# Side-chain replacements in an antibody Fv against Psychrobacter excisionase

A site that mixes hydrophobic helical surfaces with polar loops poses a double problem: a binder must cover the nonpolar side chains while finding partners for the charges and backbone groups it removes from water. The target here is excisionase from Psychrobacter, and the binder is an antibody Fv. Every structure and effect reported rests on computational prediction, not measurement.

Target: MKGIYYTTQDIKDIFQWKSSDTIKQRQKSGFLPKPDIKGRPNKWLKVKIDAIVGIDTDPEIQDKLTK

Starting design: VH: EVQLVESGGGLVQPGGSLRLSCAASGFTFSDSYMNWVRQAPGKGLEWVGEIANVNNLYTTHYAESVKGRFTISRDDSKNSLYLQMNSLKTEDTAVYYCARNLRGGYRRGEPVDPENPWGQGTTVTVSS VL: DIVMTQTPLSLSVTPGQPASISCKSSQSVVVLKRITYLNWVLQKPGQSPQRLIYEASKRDSGVPDRFSGSGSGTDFTLKISRVEAEDVGVYYCMQALPPPTFGQGTKLEIK

Numbering is sequential along each chain, not by an antibody scheme. Binder residues are marked heavy or light, and each round is compared with the incumbent, the best design so far.

## Round 1: heavy R103Y

The binder bearing heavy R103Y is predicted to engage the target less tightly than the starting design, which stays the incumbent. This CDR-H3 replacement trades a positive charge for an aromatic ring, but neither design can be placed reliably on the target, so contacts offer no explanation.

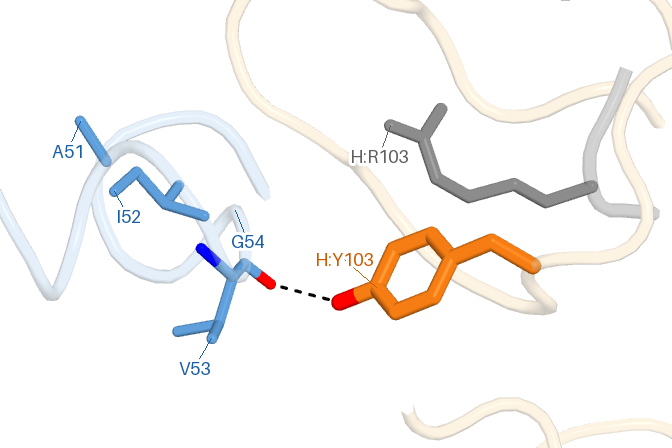
Heavy R103Y is shown with target A51, I52, V53 and G54, with the old side chain gray, the new one orange and target residues blue. The close-ups each come from a single predicted structure, whose polar contacts are dashed; the description keeps to bonds found in a majority of the models.

## Round 2: heavy G105R + heavy E110K + light P98L

Once heavy G105R + heavy E110K + light P98L are made, the binder is expected to grip far more tightly, and all three are carried forward. A defined interface now appears. In CDR-H3, heavy R105 forms a salt bridge with target D56, while heavy K110 has no stable contact. In CDR-L3, light L98 rests against target A51 and I52 and forms a backbone-to-backbone hydrogen bond with the latter. This round alone cannot apportion the credit.

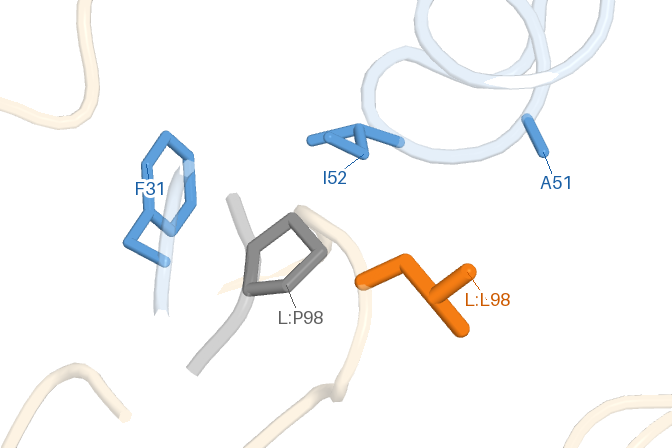
Light P98L is shown with target F31, A51 and I52.

## Round 3: light L98P

In the light L98P variant, predicted recognition is far poorer than in the incumbent, so leucine stays. Restoring proline is enough to leave the binding mode uncertain again. Proline lacks an amide hydrogen and constrains the loop, so it probably disrupts both the backbone pairing with target I52 and the neighboring packing.

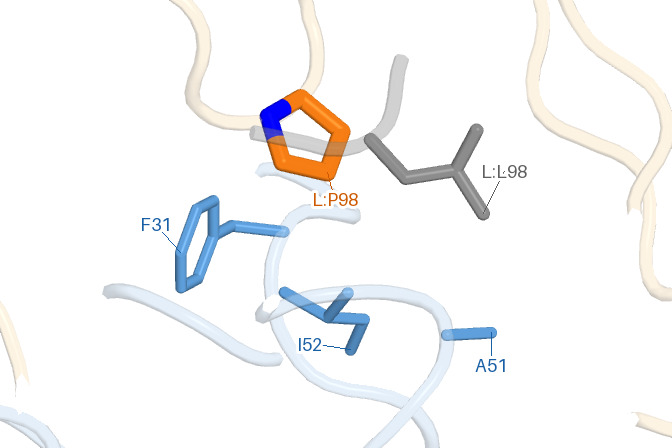
Light L98P is shown with target F31, A51 and I52.

## Round 4: heavy G104P + light L32T

The binder bearing heavy G104P + light L32T is modelled to stick better and becomes the incumbent. Heavy 104 only grazes target G54 before and after, though proline may stiffen CDR-H3. In CDR-L1, light T32 keeps the packing and backbone pairing with target I14 and adds a hydroxyl bond to that backbone, while giving up packing against target V53 and I55. Either replacement could be responsible.

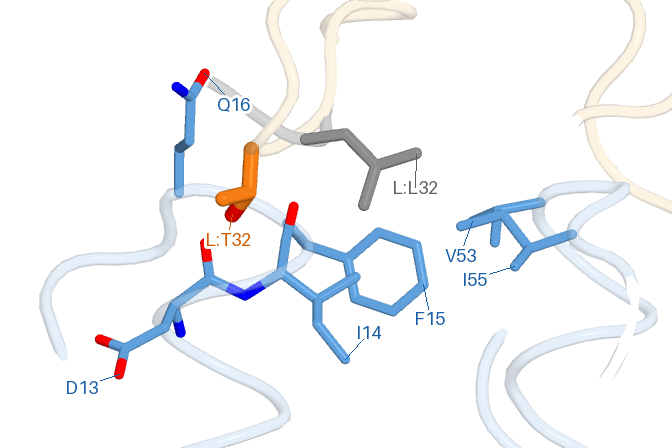
Light L32T is shown with target I14, V53, I55 and nearby residues.

## Round 5: light Y37R

Modelling suggests that, upon light Y37R, the binder gains affinity, and the replacement is kept. Both CDR-L1 side chains hydrogen-bond to the backbone of target V53. Tyrosine's packing against that residue disappears, as does the contact of light L97 with target I52. These losses do not explain the gain, although guanidinium may be the better partner for a backbone carbonyl.

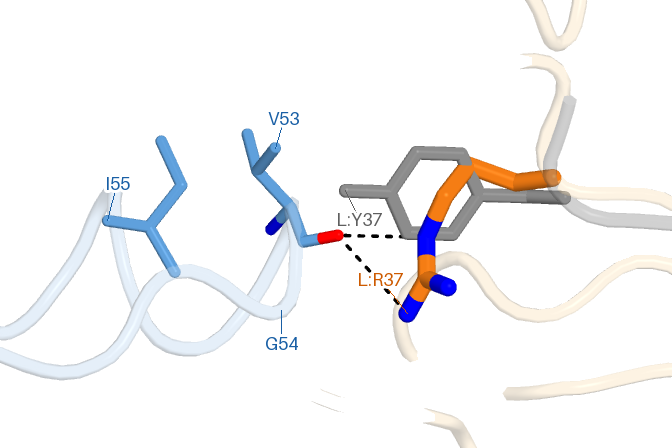
Light Y37R is shown with target V53, G54 and I55.

## Round 6: heavy Y106R

The heavy Y106R variant seems, by prediction, to bind about as strongly as the incumbent and is not adopted. Either CDR-H3 residue pairs through its backbone with target G54 and D56, which probably makes the side chain secondary. Heavy N56 gains a hydrogen bond to target Q62 without evident benefit.

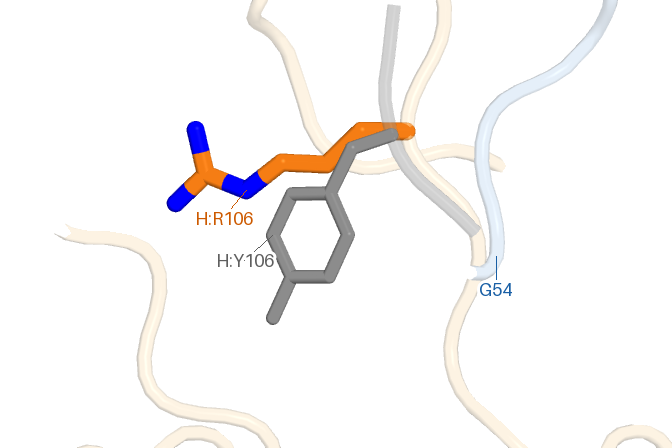
Heavy Y106R is shown with target G54.

## Round 7: heavy N56L + heavy P104T + light L97F

The binder bearing heavy N56L + heavy P104T + light L97F is predicted to engage less tightly than the incumbent, which stands. Both heavy positions remain marginal to the interface. Light F97 extends leucine's packing against target F31 and V53 to target F15 and I52, and light I2 also reaches target F31, but heavy L57 loses target T66. Wider hydrophobic contact thus need not improve a design, though no single cause is isolated.

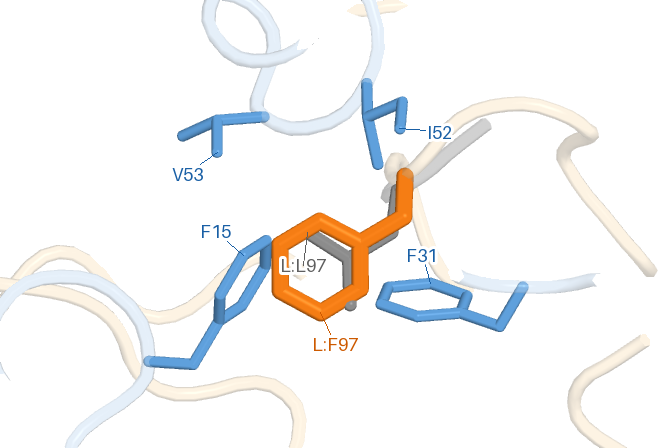
Light L97F is shown with target F15, F31, I52 and V53.

## Round 8: light V30L

Once light V30L is made, the binder is expected to grip about as tightly as the incumbent, and valine stays. In CDR-L1, valine just brushes target F15 and Q16. With leucine, the backbones of light L30 and K33 hydrogen-bond to target Q16, while light L98 loses its packing against target A51. These changes may offset each other.

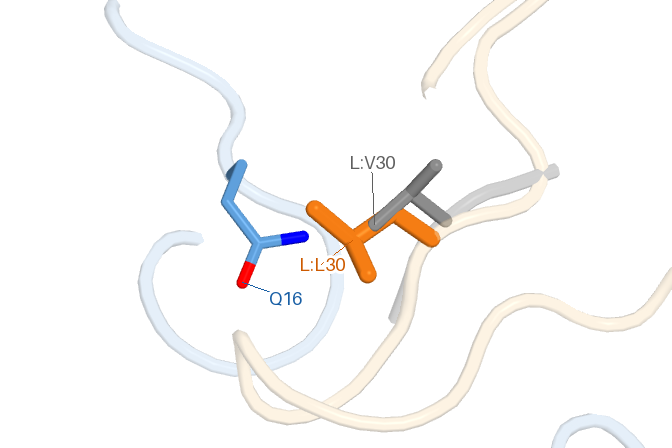
Light V30L is shown with target Q16.

## Round 9: heavy Y106R + light V31I + light R34K

In the heavy Y106R + light V31I + light R34K variant, computed recognition roughly equals that of the incumbent, which is retained. Heavy R106 preserves the backbone pairing, and light 34 has no lasting contact in either form. Light I31 keeps valine's contact with target V53 but drops target F15, a loss apparently tolerated in this combination.

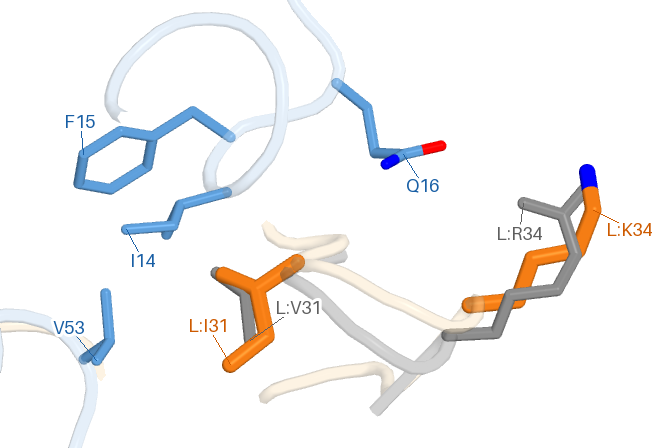
Light V31I + light R34K are shown with target I14, F15, Q16 and V53.

## Round 10: heavy Y106R + heavy E115D

The binder bearing heavy Y106R + heavy E115D is modelled to stick about as well as the incumbent, and neither replacement is kept. The backbone bonds to target G54 and D56 persist, and neither acid at heavy 115 holds a target contact. Heavy N56 gains a bond to target Q62 and heavy R105 meets target G54, to no clear effect.

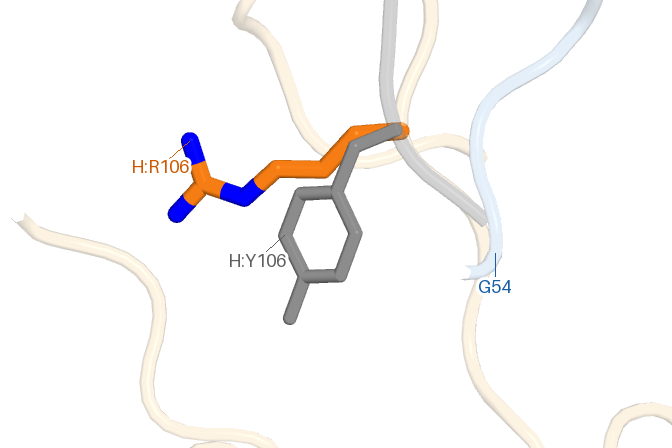
Heavy Y106R is shown beside target G54.

## Round 11: heavy N56D + heavy R105N + light Q27V

Modelling suggests that, upon heavy N56D + heavy R105N + light Q27V, the binder loses much affinity, so the incumbent stands. Neutral heavy N105 gives up the salt bridge and packing with target D56. Light V27, in CDR-L1, still lies against target R26 but loses glutamine's hydrogen bond, and heavy 56 loses its faint contacts. The missing polar interactions are plausible causes, perhaps worsened by a new acid near target D56.

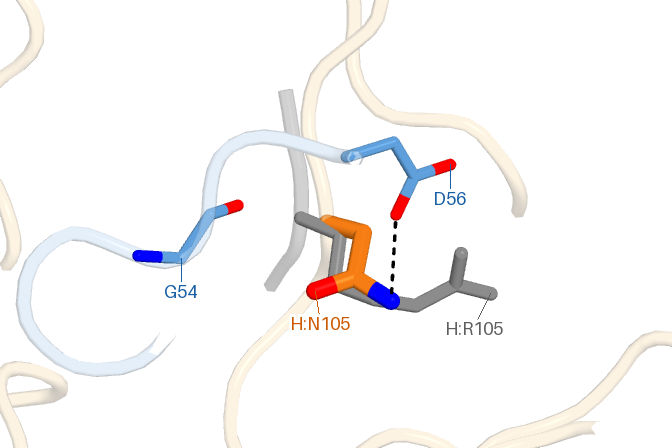
Heavy R105N is shown with target G54 and D56.

## Round 12: light T32L

The light T32L variant is computed to bind about as strongly as the incumbent, and threonine stays. Both residues pack and pair backbones with target I14. Leucine adds contact with target I55, and the light K33 backbone bonds to target Q16. The shared backbone bond probably matters more than the choice between these side chains.

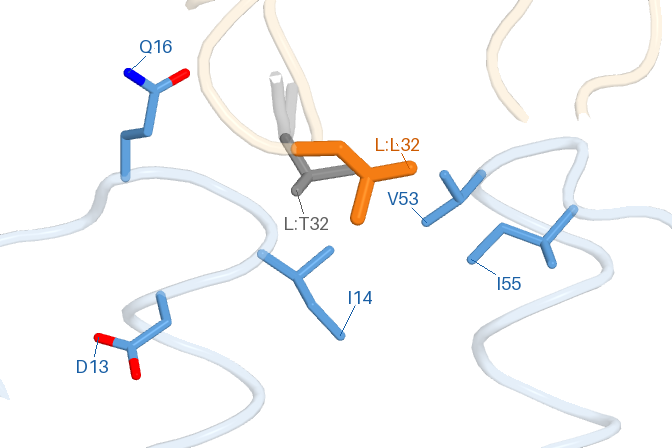
Light T32L is shown with target D13, I14, Q16, V53 and I55.

## Round 13: heavy N55Y + heavy R103T

The binder bearing heavy N55Y + heavy R103T is predicted to engage less tightly than the incumbent and is set aside. In CDR-H2, heavy 55 exchanges a backbone hydrogen bond to target Q62 for packing against target P59 and Q62. Heavy T103 loses arginine's bonds to the backbones of target A51 and I52, probably for lack of reach. Some contacts form elsewhere, but the heavy R105 salt bridge and the heavy L57 contact with target T66 vanish, so the cost may be partly indirect.

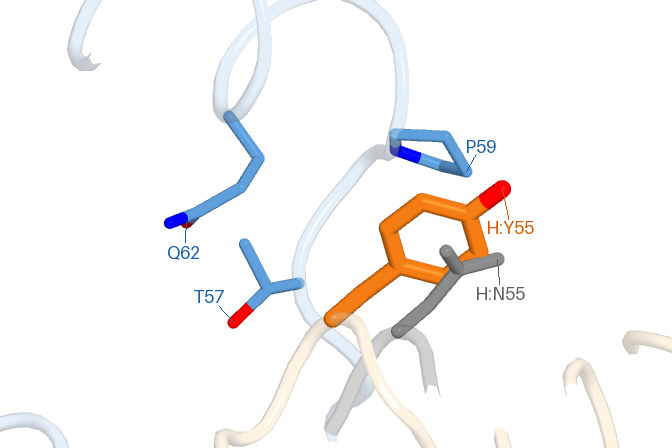
Heavy N55Y is shown with target T57, P59 and Q62.

## Round 14: heavy P104Q + heavy R105H + light Q27D

Once heavy P104Q + heavy R105H + light Q27D are made, the binder is expected to grip more loosely, leaving the incumbent in place. Heavy Q104 stays peripheral. Heavy H105 abandons the salt bridge with target D56 for packing and a hydrogen bond at target G54. Light D27 turns the bond with target R26 into a salt bridge, and heavy Y33 bonds to target D56, but these gains apparently fail to compensate.

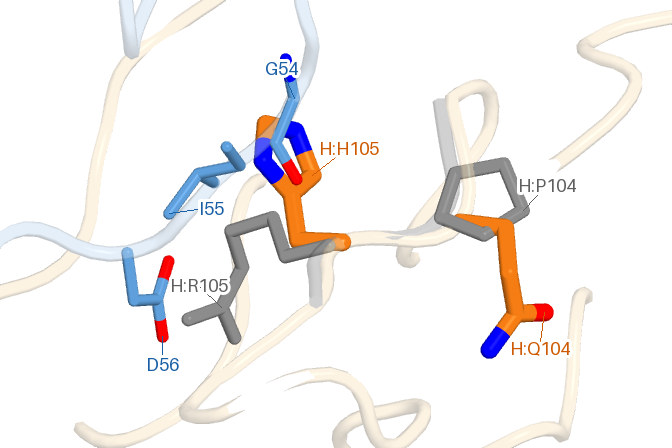
Heavy R105H + heavy P104Q are shown with target G54, I55 and D56.

## Round 15: light V31L + light T32L + light R37L

In the light V31L + light T32L + light R37L variant, predicted recognition is far poorer, and the incumbent remains. Light L31 loses target F15, light L32 loses target I14, and light L37 cannot supply arginine's hydrogen bond to target V53. The binder shifts, gaining heavy-chain contacts at target V47 and A51 while light Q27 leaves target R26. Since light T32L alone is tolerated, the other replacements or their combination are the likelier cause.

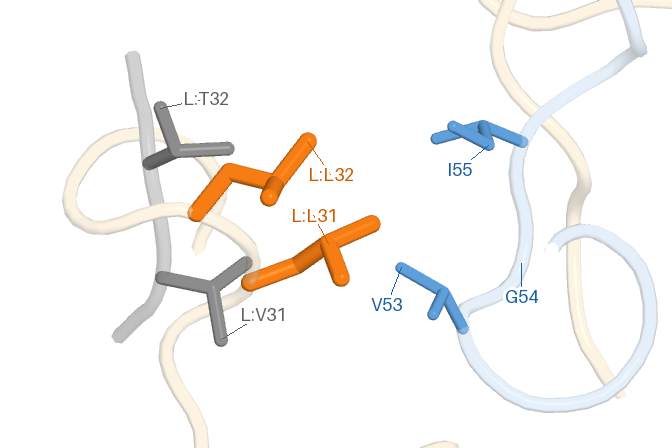
Light V31L + light T32L are shown with target V53, G54 and I55, with the old binder laid onto the new pose.

## Round 16: heavy P104S

The binder bearing heavy P104S is modelled to stick about as well as the incumbent, which keeps proline. Both residues only skim target G54, and heavy N56 gains a bond to target Q62. Proline's rigidity appears dispensable, and the source of the gain in round 4 remains unresolved.

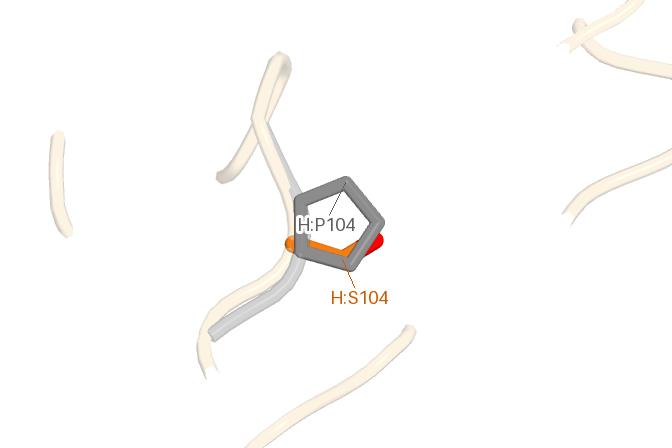
Heavy P104S is shown with no target residue close enough to be drawn.

## Round 17: heavy N56I + heavy R105S

Modelling suggests that, upon heavy N56I + heavy R105S, affinity falls sharply, and neither replacement is kept. Heavy 56 stays at the fringe, while the short heavy S105 loses the packing and salt bridge with target D56. That loss is the likelier cause, although heavy 105 is not changed alone.

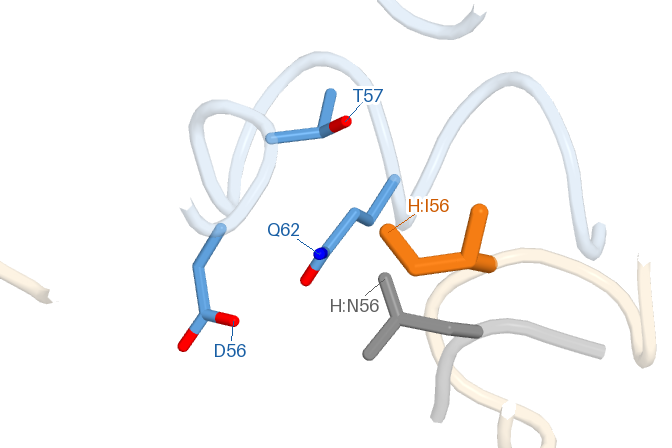
Heavy N56I is shown with target D56, T57 and Q62.

## Round 18: light R37S

The light R37S variant is computed to bind less strongly than the incumbent, so arginine stays. The bond to the target V53 backbone disappears, and heavy L57 loses target T66, although light L97 regains target I52. This position seems to need a long hydrogen-bond donor: arginine and tyrosine reach, serine is too short, and leucine has no side-chain donor.

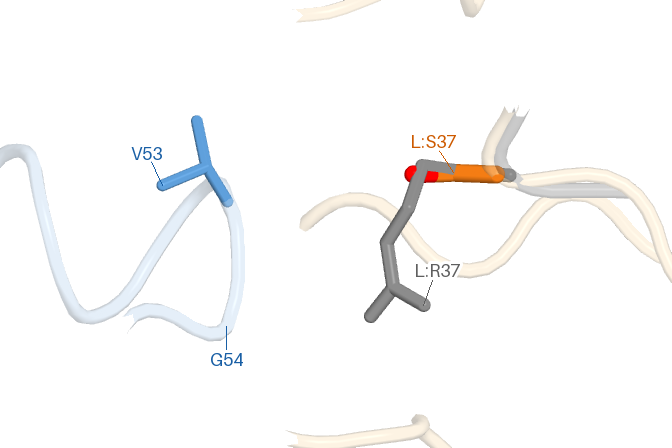
Light R37S is shown with target V53 and G54.

## The final design and what the target asks of a binder

The best design is the incumbent from round 5, carrying heavy G104P + heavy G105R + heavy E110K + light L32T + light Y37R + light P98L. It is predicted to bind far better than the starting design, through a confidently modelled interface.

Final design: VH: EVQLVESGGGLVQPGGSLRLSCAASGFTFSDSYMNWVRQAPGKGLEWVGEIANVNNLYTTHYAESVKGRFTISRDDSKNSLYLQMNSLKTEDTAVYYCARNLRPRYRRGKPVDPENPWGQGTTVTVSS VL: DIVMTQTPLSLSVTPGQPASISCKSSQSVVVTKRITRLNWVLQKPGQSPQRLIYEASKRDSGVPDRFSGSGSGTDFTLKISRVEAEDVGVYYCMQALLPPTFGQGTKLEIK

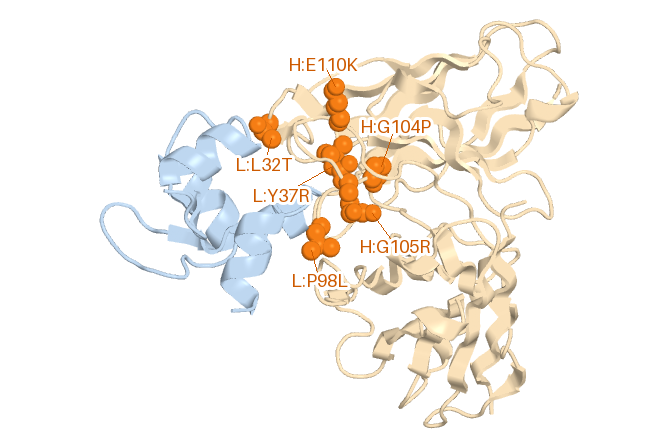
The whole final complex is shown with the target pale blue, the binder pale orange and side chains that differ from the start as orange spheres.

The predictions favor aliphatic light-chain residues over the hydrophobic patch. Light L98 against target A51 and I52 has the clearest support, with light V31 and L97 covering target F15, F31 and V53. They also favor long, positively charged donors at the polar groups: light R37 for the backbone of target V53, heavy R103 for the backbones of target A51 and I52, and heavy R105 and R107 for the target D56 carboxylate. Support for heavy R105 comes from combined replacements, and that for heavy R107 from contacts alone.

Light 32 and heavy 106 pair through their backbones and tolerate leucine and arginine, respectively. Light Q27 at target R26, heavy N55 at target Q62 and heavy L57 at target T66 complete the interface. The predictions disfavor proline at light 98, short or nonpolar side chains at light 37, and designs that give up arginine at heavy 103 or 105, even when new contacts form elsewhere.